# Side-chain changes in a minibinder against a phage tail terminator-like protein

A surface rich in alanine offers a binder few side chains to grip. That is the problem at this site on a phage tail terminator-like protein from Pseudomonadota, where an alanine-rich helix is flanked by strands and loops bearing aromatic and charged residues. A binder has to fit the small residues closely while satisfying any polar groups it shields from water.

Target sequence: MSEASIDRALEAAAVAALGPAFTGRIAAEGFAFTPPSSSPWAQLTHLRAGADVASLGAGGMDEHVGVFQIDVNVPESGGNPRATLLQHADQLRGYFVAGRRFAHSNQSVRVTRADVSQIRRVDGWQRVSVSVRYSAFSTRPEV

Starting minibinder, 73 residues: SEAMRRRLRAMFEAAQRGLEEGGPAAHHAELMLEALIQYAEGDDDADPEFDEEVRRYARELAERLREILERRQ

The predicted pose of the binder on its target:
Amino acid sequence: MSEASIDRALEAAAVAALGPAFTGRIAAEGFAFTPPSSSPWAQLTHLRAGADVASLGAGGMDEHVGVFQIDVNVPESGGNPRATLLQHADQLRGYFVAGRRFAHSNQSVRVTRADVSQIRRVDGWQRVSVSVRYSAFSTRPEV
Amino acid sequence: SEAMRRRLRAMFEAAQRGLEEGGPAAHHAELMLEALIQYAEGDDDADPEFDEEVRRYARELAERLREILERRQ
């Protein structure tokens, strides 16, 4: 329950942060996706680092931490792919500021930081990753 | 802001097209509905993009998208 809600909150936030320029061009886990031939596109990867006990016993809390990675791709053959990628990375970092919260189904997720990777070339694309680190607390069911 | 409202409308229109296509595009449209709800229910007063006008518009678009989803079932 909590893992699914955490994932949904972050996925929805990423779609919003990427904006309308990426509509229909976001690859998500578990869905078929064919990259476009000459347009920017993104891929979402959720890297869960686990849940730790934050307080003991039934009805206590667990802290979930992880990284939600957003890979932005632009064609190598474009006019200025590096500048375009860095503009997208800036937009994403500005959306995922430290302390900001996103929610789904009464599950809140808080951004702890967002980091921008080095730009790299992959299969005819130039790519940058924005790694959103987060934390979320959930309550264990009472027994 | 006017720029944020245009962005929200573009998201709504793209979501509407995705629902008509089905498959992966429909999944993206459902995420867009969730994103509109996040905008409408946001409580981050420090973010200038989340002012009262933007929240009201996002709520309107979320309601319209939800109605579209219900009709397709």

All structures and binding outcomes described here come from prediction, and none has been measured. Each candidate is made from the running best and compared with it. Target residues are always identified as such, and all others belong to the binder.

## 1. p.Gln38Met

With p.Gln38Met, the modelled complex seems more loosely bound. Gln38, in binder helix 2, hydrogen-bonds to the backbone of target Ala9 and Ala103 and rests against target Phe102. The methionine candidate cannot be placed reliably, so its contacts are unknown. Methionine has similar reach but no amide, which suggests that the hydrogen bonds matter. The starting design remains the running best.

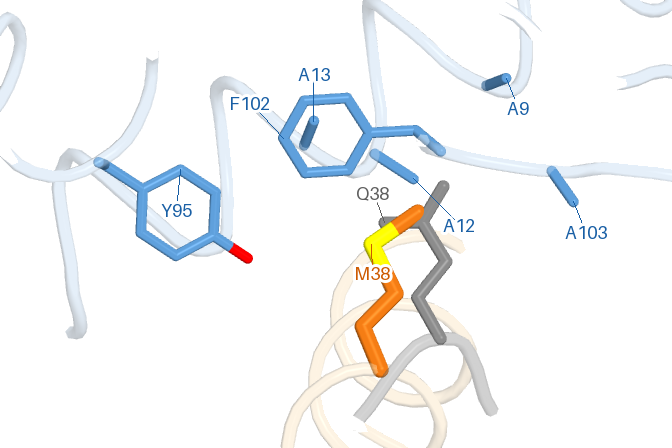
The p.Gln38Met site near target Ala9, Phe102 and Ala103, with the old side chain gray, the new one orange and target residues blue. Throughout, dashed lines are the polar contacts of just the one model drawn; the description keeps to bonds found in a majority of the models.

## 2. p.Met32Tyr

The predicted effect of p.Met32Tyr is an increase in binding. Met32, in helix 2, lies against target Val15. Tyrosine keeps that contact and adds a hydrogen bond to target Thr23, although His28 stops packing against that threonine. The benefit plausibly comes from a ring that covers nonpolar surface while carrying a hydroxyl to the adjoining target loop. The change is carried forward.

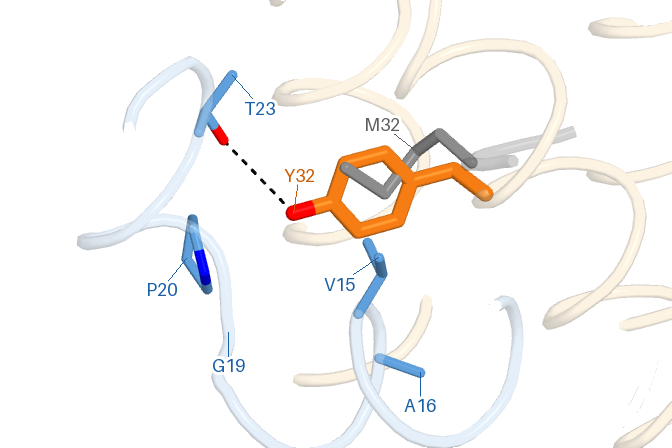
The p.Met32Tyr site with target Val15, Ala16, Pro20 and Thr23.

## 3. p.Asp45Glu

Carrying p.Asp45Glu, the binder is expected to hold the target much as the running best does. Neither acid makes a lasting target contact from this loop position, so the extra methylene apparently matters little. A salt bridge between Glu30 and target Arg8 disappears without evident cost. The change is not kept.

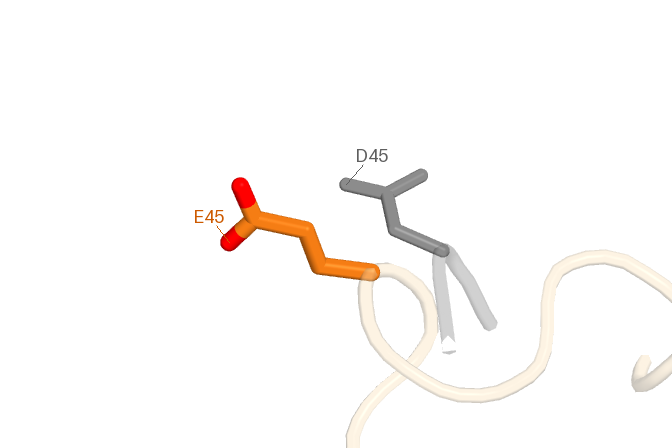
The p.Asp45Glu site, with no target residue close enough to draw.

## 4. p.Ala35Asp, p.Ala46Glu and p.Asp47Leu

For p.Ala35Asp, p.Ala46Glu and p.Asp47Leu, predicted binding deteriorates sharply relative to the running best. Beforehand, Ala35 in helix 2 grazes target Ala12 and Ala16, while in the loop Ala46 packs against target Arg100 and Asp47 forms a salt bridge with it. No dependable pose emerges for the candidate. A carboxylate facing alanines and the removal of the salt-bridging acid are both plausible liabilities, but cannot be separated. All three changes are dropped.

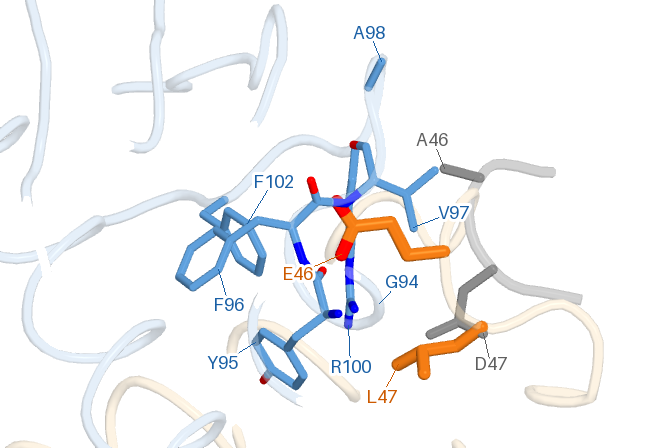
The p.Ala46Glu and p.Asp47Leu changes laid onto the earlier design's pose, near target Tyr95, Arg100 and Phe102.

## 5. p.Pro24Asn, p.His28Leu and p.Arg72His

As a variant of the running best, the candidate with p.Pro24Asn, p.His28Leu and p.Arg72His is predicted to be a far stronger binder. In helix 2, Pro24 only brushes target Gly24, whereas Asn24 hydrogen-bonds to the backbone of target Ile26 and Ala28 and meets target Phe31. Leu28 retains the histidine's packing against target Ile26 but gives up its contacts with target Gly24, including a hydrogen bond. Position 72, in helix 3, has no stable contact in either form. Ala14 loses target Pro20, and Leu31 loses target Ala12.

An amide can both donate and accept hydrogen bonds, which suits exposed strand backbone and offers a likely explanation, though no candidate isolates it. All three changes are carried forward.

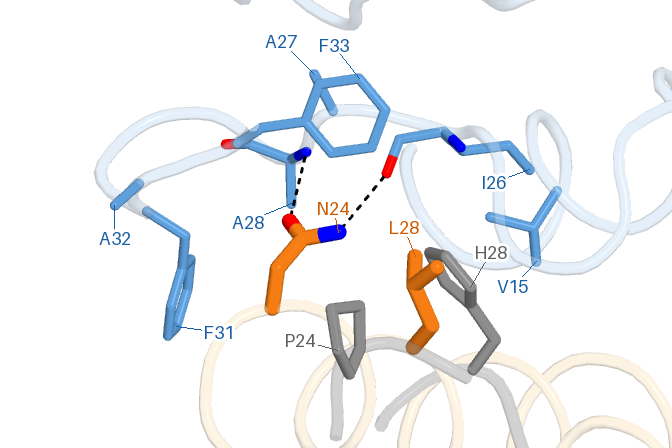
The p.His28Leu and p.Pro24Asn sites with target Val15, Ile26, Ala28 and Phe31.

## 6. p.Asn24Trp, p.Glu34Met and p.Gln38Lys

With p.Asn24Trp, p.Glu34Met and p.Gln38Lys, all in helix 2, the modelled complex seems much more loosely bound. Trp24 covers target Ile26, Ala28 and Phe31, keeping the hydrogen bond to the first but not the second. Met34 trades the glutamate's contacts with target Arg8 and His104 for packing against target Ala12. Lys38 loses the glutamine's bonds to the target backbone and merely skims the surface. The binder shifts, and its new packing apparently fails to replace the directional polar contacts. The running best stands.

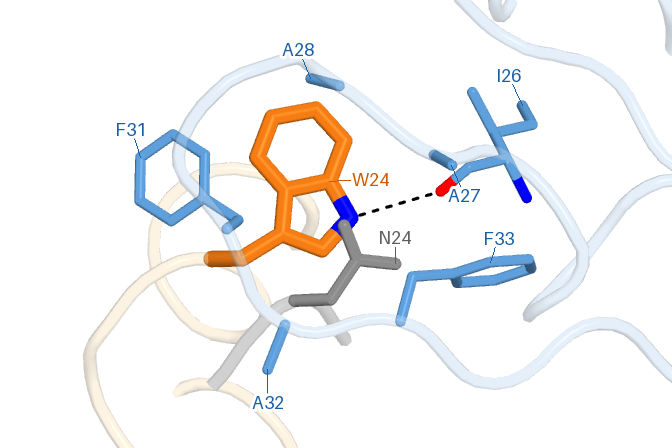
The p.Asn24Trp site with target Ile26, Ala28 and Phe31.

## 7. p.Asn24Arg, p.Leu31Ile and p.Gln38Met

The computed effect of p.Asn24Arg, p.Leu31Ile and p.Gln38Met is a large decrease in binding. Arg24 still engages target Ile26 and Phe31 but lacks the bond to target Ala28. Ile31 keeps the leucine's contacts with target Arg8, Glu11 and Val15 and adds target Ala12. Met38 lies over target Ala12, Ala13 and Ala16 without hydrogen bonding, and the binder again moves. The result agrees with candidate 1 on the value of the Gln38 amide, although the other changes may contribute. None is retained.

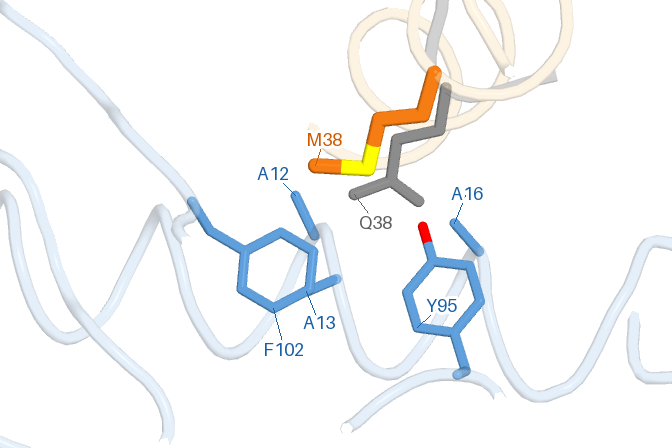
The p.Gln38Met site, with the old binder laid onto the new pose, near target Ala12, Ala13, Ala16 and Phe102.

## 8. p.His27Tyr, p.Glu30Asp and p.Asp47Gly

Carrying p.His27Tyr, p.Glu30Asp and p.Asp47Gly, the binder is predicted to bind about as tightly as the running best. In helix 2, Tyr27 preserves the histidine's hydrogen bond to target Glu11 and contact with target Phe31, and extends over target Arg8 and Ala28. The shorter Asp30 loses the salt bridge to target Arg8, and Gly47 gives up a marginal contact with target Arg100. Gln38 gains contacts with target Ala12 and Ala13. Gains and losses may cancel, and the changes are not adopted.

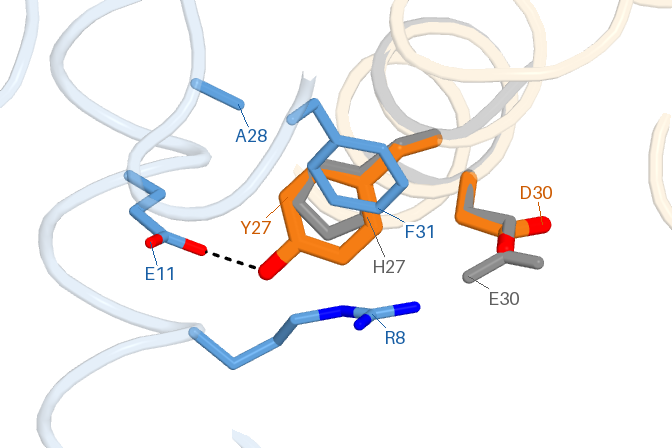
The p.His27Tyr and p.Glu30Asp sites with target Arg8, Glu11, Ala28 and Phe31.

## 9. p.Met11Ile, p.Arg17Glu and p.Asp44Asn

For p.Met11Ile, p.Arg17Glu and p.Asp44Asn, modelled binding deteriorates relative to the running best. Met11, in helix 1, packs against target Ala16, which Ile11 hardly reaches. Position 17 grazes target Thr23 with either charge, and Asn44 loses the aspartate's faint contacts with target Arg100 and Arg101. The shorter, branched isoleucine may fit less well, but the altered charges could also matter. The candidate is set aside.

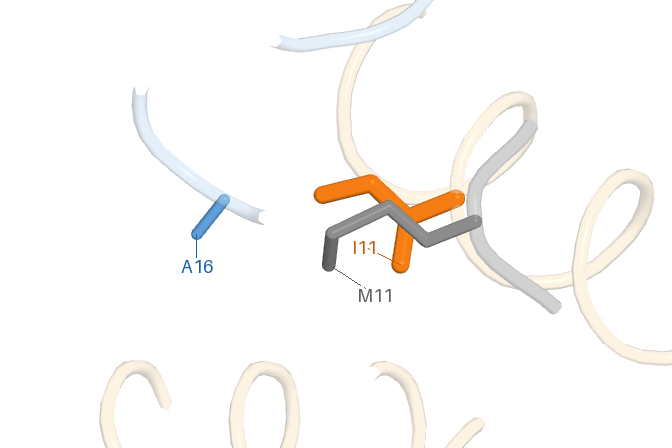
The p.Met11Ile site with target Ala16.

## 10. p.Asp43Gly, p.Asp44Val and p.Ala46Pro

The variant with p.Asp43Gly, p.Asp44Val and p.Ala46Pro is expected to be a stronger binder than the running best. Previously these loop positions touch the target lightly or not at all. Now Gly43 forms a main-chain hydrogen bond with the backbone of target Ala103, Val44 packs against target Arg100 and Phe102, and Pro46 rests on target Arg100 and makes a backbone hydrogen bond to it. Leu28 and Tyr32 engage target Gly24, and Gln38 bonds to the backbone of target Ala13, while the His27 bond to target Glu11 and the Glu30 bridge to target Arg8 lapse.

Glycine's flexibility, valine's preference for extended backbone and proline's rigidity may together fit the loop to the target strand. All three changes are carried forward.

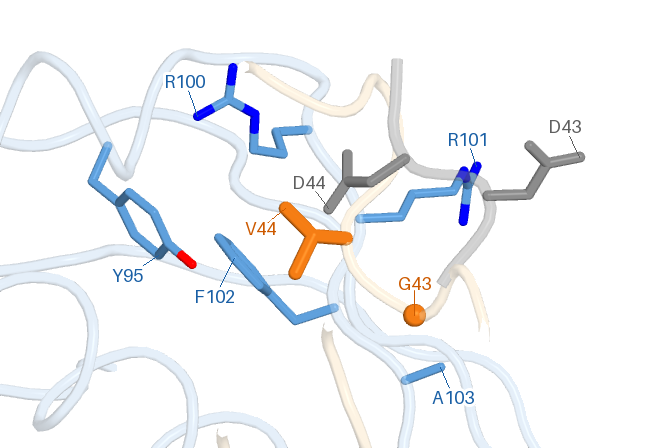
The p.Asp44Val and p.Asp43Gly sites, with the old binder laid onto the new pose, near target Arg100, Arg101, Phe102 and Ala103.

## 11. p.Pro48Asp

With p.Pro48Asp, the predicted complex seems more loosely bound. Pro48, in the loop, sits against target Arg100, whereas aspartate finds no steady partner despite its complementary charge. Val44 also parts from that arginine, and Leu28 and Tyr32 lose target Gly24, although His27 regains its bond to target Glu11. Proline probably supplies both packing and loop shape, and it stays.

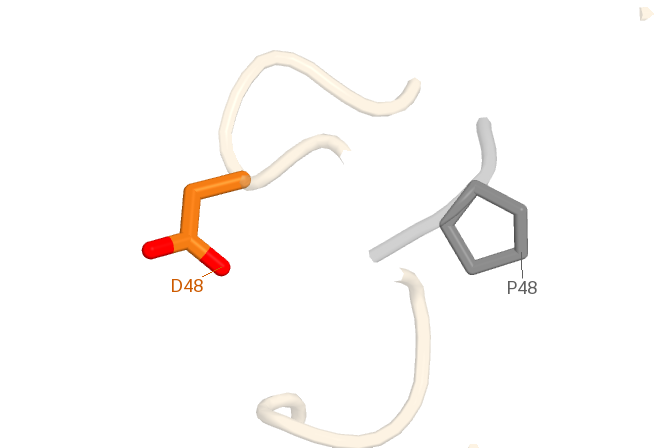
The p.Pro48Asp site, with the old binder laid onto the new pose and no target residue near enough to draw.

## 12. p.Met4Leu, p.Met11Ile and p.Asp45Glu

The predicted effect of p.Met4Leu, p.Met11Ile and p.Asp45Glu is a large decrease in binding. In the running best, Met4 in helix 1 has no persistent contact, Met11 meets target Ala16, and Asp45 now pairs its backbone with that of target Arg101. The candidate's placement is too uncertain for contacts to explain the loss. It shares p.Met11Ile with candidate 9, which raises suspicion without isolating a cause. Nothing is kept.

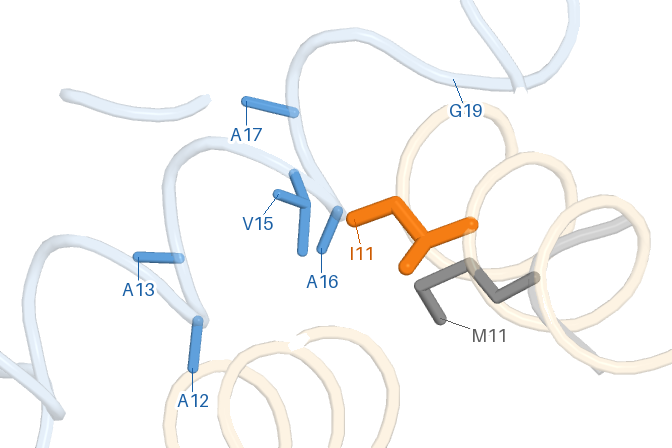
The p.Met11Ile change laid onto the earlier design's pose, near target Ala12, Val15, Ala16 and Ala17.

## 13. p.Ala14Ser, p.Asp45Glu and p.Phe50Leu

Carrying p.Ala14Ser, p.Asp45Glu and p.Phe50Leu, the binder is computed to bind much like the running best. Ser14, in helix 1, keeps the alanine's contact with target Thr23 and adds a hydrogen bond to the backbone of target Gly24. Glu45 maintains the pairing with target Arg101, and loop position 50 has no steady contact either way. The new bond may only repay the cost of removing water from the hydroxyl. The running best is unchanged.

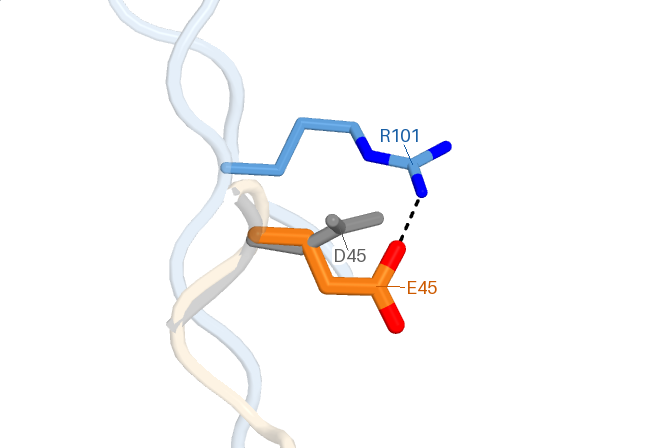
The p.Asp45Glu site in candidate 13, with target Arg101.

## 14. p.Met11Ile, p.Asp45Glu and p.Glu49Asp

For p.Met11Ile, p.Asp45Glu and p.Glu49Asp, expected binding deteriorates relative to the running best. Ile11 still meets target Ala16, Glu45 still pairs with target Arg101, and loop position 49 remains without a stable partner. Elsewhere, Asn24 loses target Ala28 and Phe31 and Tyr32 loses its bond to target Gly24, while Arg7 and Arg17 gain packing against target Tyr95 and Thr23, respectively. The cost may therefore be indirect. The changes are discarded.

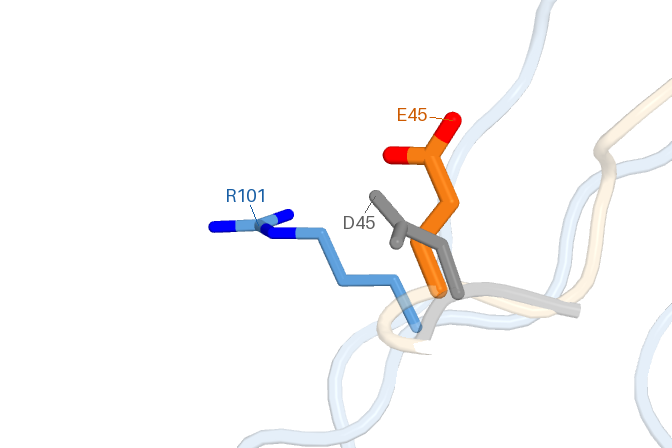
The p.Asp45Glu site in candidate 14, with target Arg101.

## 15. p.Met11Ile, p.Glu21Gln and p.Asp45Glu

As a variant of the running best, the candidate with p.Met11Ile, p.Glu21Gln and p.Asp45Glu is predicted to be a far weaker binder. Positions 11 and 45 keep their contacts, and position 21 in helix 1 has no lasting one before or after. Tyr32 and Gln38 lose hydrogen bonds to the backbone of target Gly24 and Ala13, respectively. These differences hardly explain so large a drop, though isoleucine at position 11 again accompanies a loss. No change is retained.

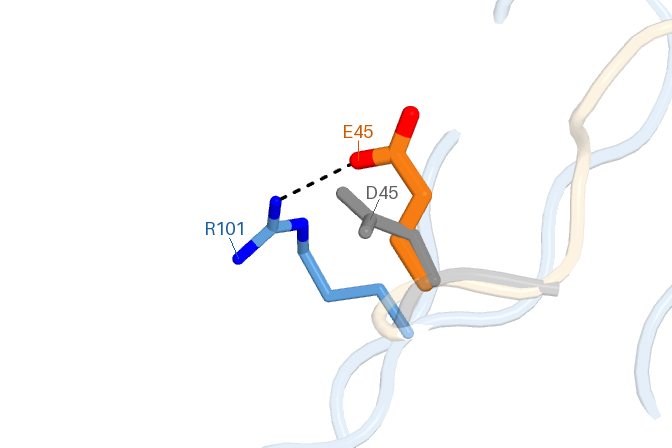
The p.Asp45Glu site in candidate 15, with target Arg101.

## 16. p.Asp45Glu

With p.Asp45Glu alone, the modelled complex seems about as tightly bound. The hydrogen bond to target Arg101 uses main-chain atoms, which either acid supplies. This points to the accompanying changes in candidates 12, 14 and 15, especially their shared p.Met11Ile, although that change is never tested alone. Asp45 stays.

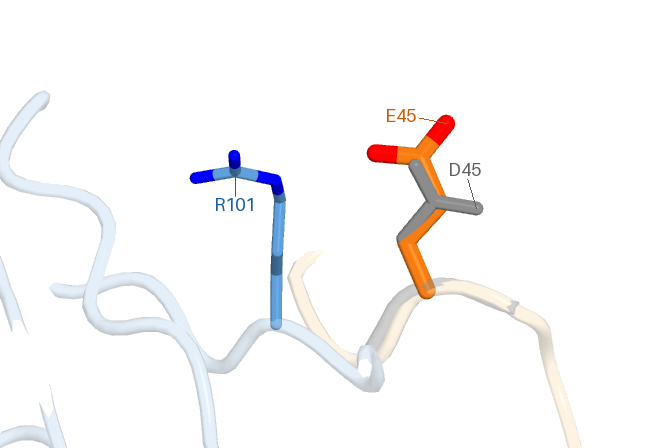
The p.Asp45Glu site in candidate 16, with target Arg101.

## 17. p.Ala10Gly, p.Ala35Val and p.Pro46His

The computed effect of p.Ala10Gly, p.Ala35Val and p.Pro46His is a large decrease in binding. Gly10, in helix 1, loses the alanine's packing against target Pro20 and only grazes target Thr23. His46 loses the proline's hold on target Arg100. Val35 reaches target Ala16 as well as Ala12, but nearby Gln38 loses target Ala9, Ala13 and Phe102. Extra bulk at position 35 may wedge the helices apart, though any of the changes could contribute. All are dropped.

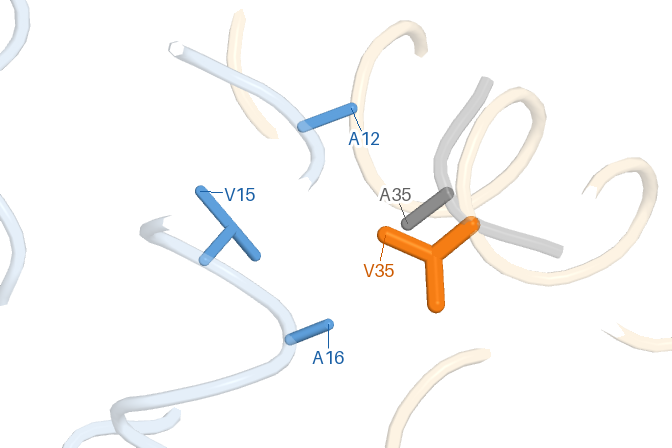
The p.Ala35Val site with target Ala12, Val15 and Ala16.

## 18. p.Leu28Ala, p.Tyr32Leu and p.Pro48Gln

Carrying p.Leu28Ala, p.Tyr32Leu and p.Pro48Gln, the binder is predicted to hold the target much more loosely. In the running best, Leu28 covers target Gly24 and Ile26, Tyr32 links target Val15 with the backbone of target Gly24, and Pro48 meets target Arg100. The candidate yields no trustworthy pose. Reduced nonpolar surface, a missing hydroxyl and a more flexible loop are all possible causes. The changes are not kept.

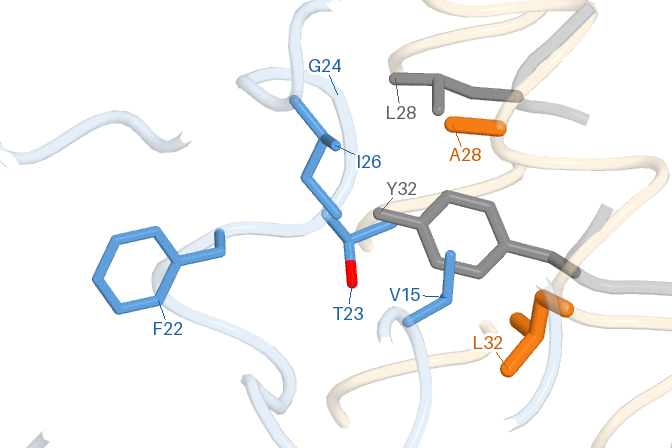
The p.Tyr32Leu and p.Leu28Ala changes near target Val15, Thr23, Gly24 and Ile26.

## The overall best design and what the target favors

The overall best is candidate 10, which is predicted to bind far more strongly than the starting design. It carries p.Pro24Asn, p.His28Leu, p.Met32Tyr, p.Asp43Gly, p.Asp44Val, p.Ala46Pro and p.Arg72His.

Final sequence: SEAMRRRLRAMFEAAQRGLEEGGNAAHLAELYLEALIQYAEGGVDPDPEFDEEVRRYARELAERLREILERHQ

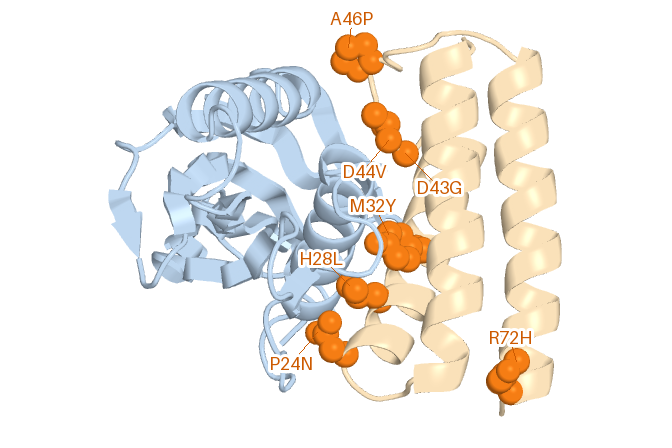
The whole final complex, with the target pale blue, the binder pale orange and side chains that differ from the start as orange spheres.

The predictions favor a helix 2 whose neutral polar side chains reach the target's backbone: Asn24 at target Ile26 and Ala28, Tyr32 at target Gly24, and Gln38 at target Ala9, Ala13 and Ala103. Single changes support Tyr32 and Gln38 directly. Between these anchors, Leu28, Leu31 and a small Ala35 supply nonpolar packing, while His27 meets target Phe31 and Glu34 bonds to target His104. Helix 1 adds hydrogen bonds from Arg7 to the target backbone, close packing from Ala10 and Ala14, and an unbranched Met11 against target Ala16.

In the loop, the predictions favor shape and backbone pairing over added negative charge. Gly43 and either acid at position 45 pair with the target strand, while Val44, Pro46 and Pro48 pack against target Arg100. They disfavor replacing the Gln38 amide or putting aspartate at position 48. On the less direct evidence of combined changes, they also disfavor isoleucine at 11, large residues at 24, charge or bulk at 35, and removal of Pro46.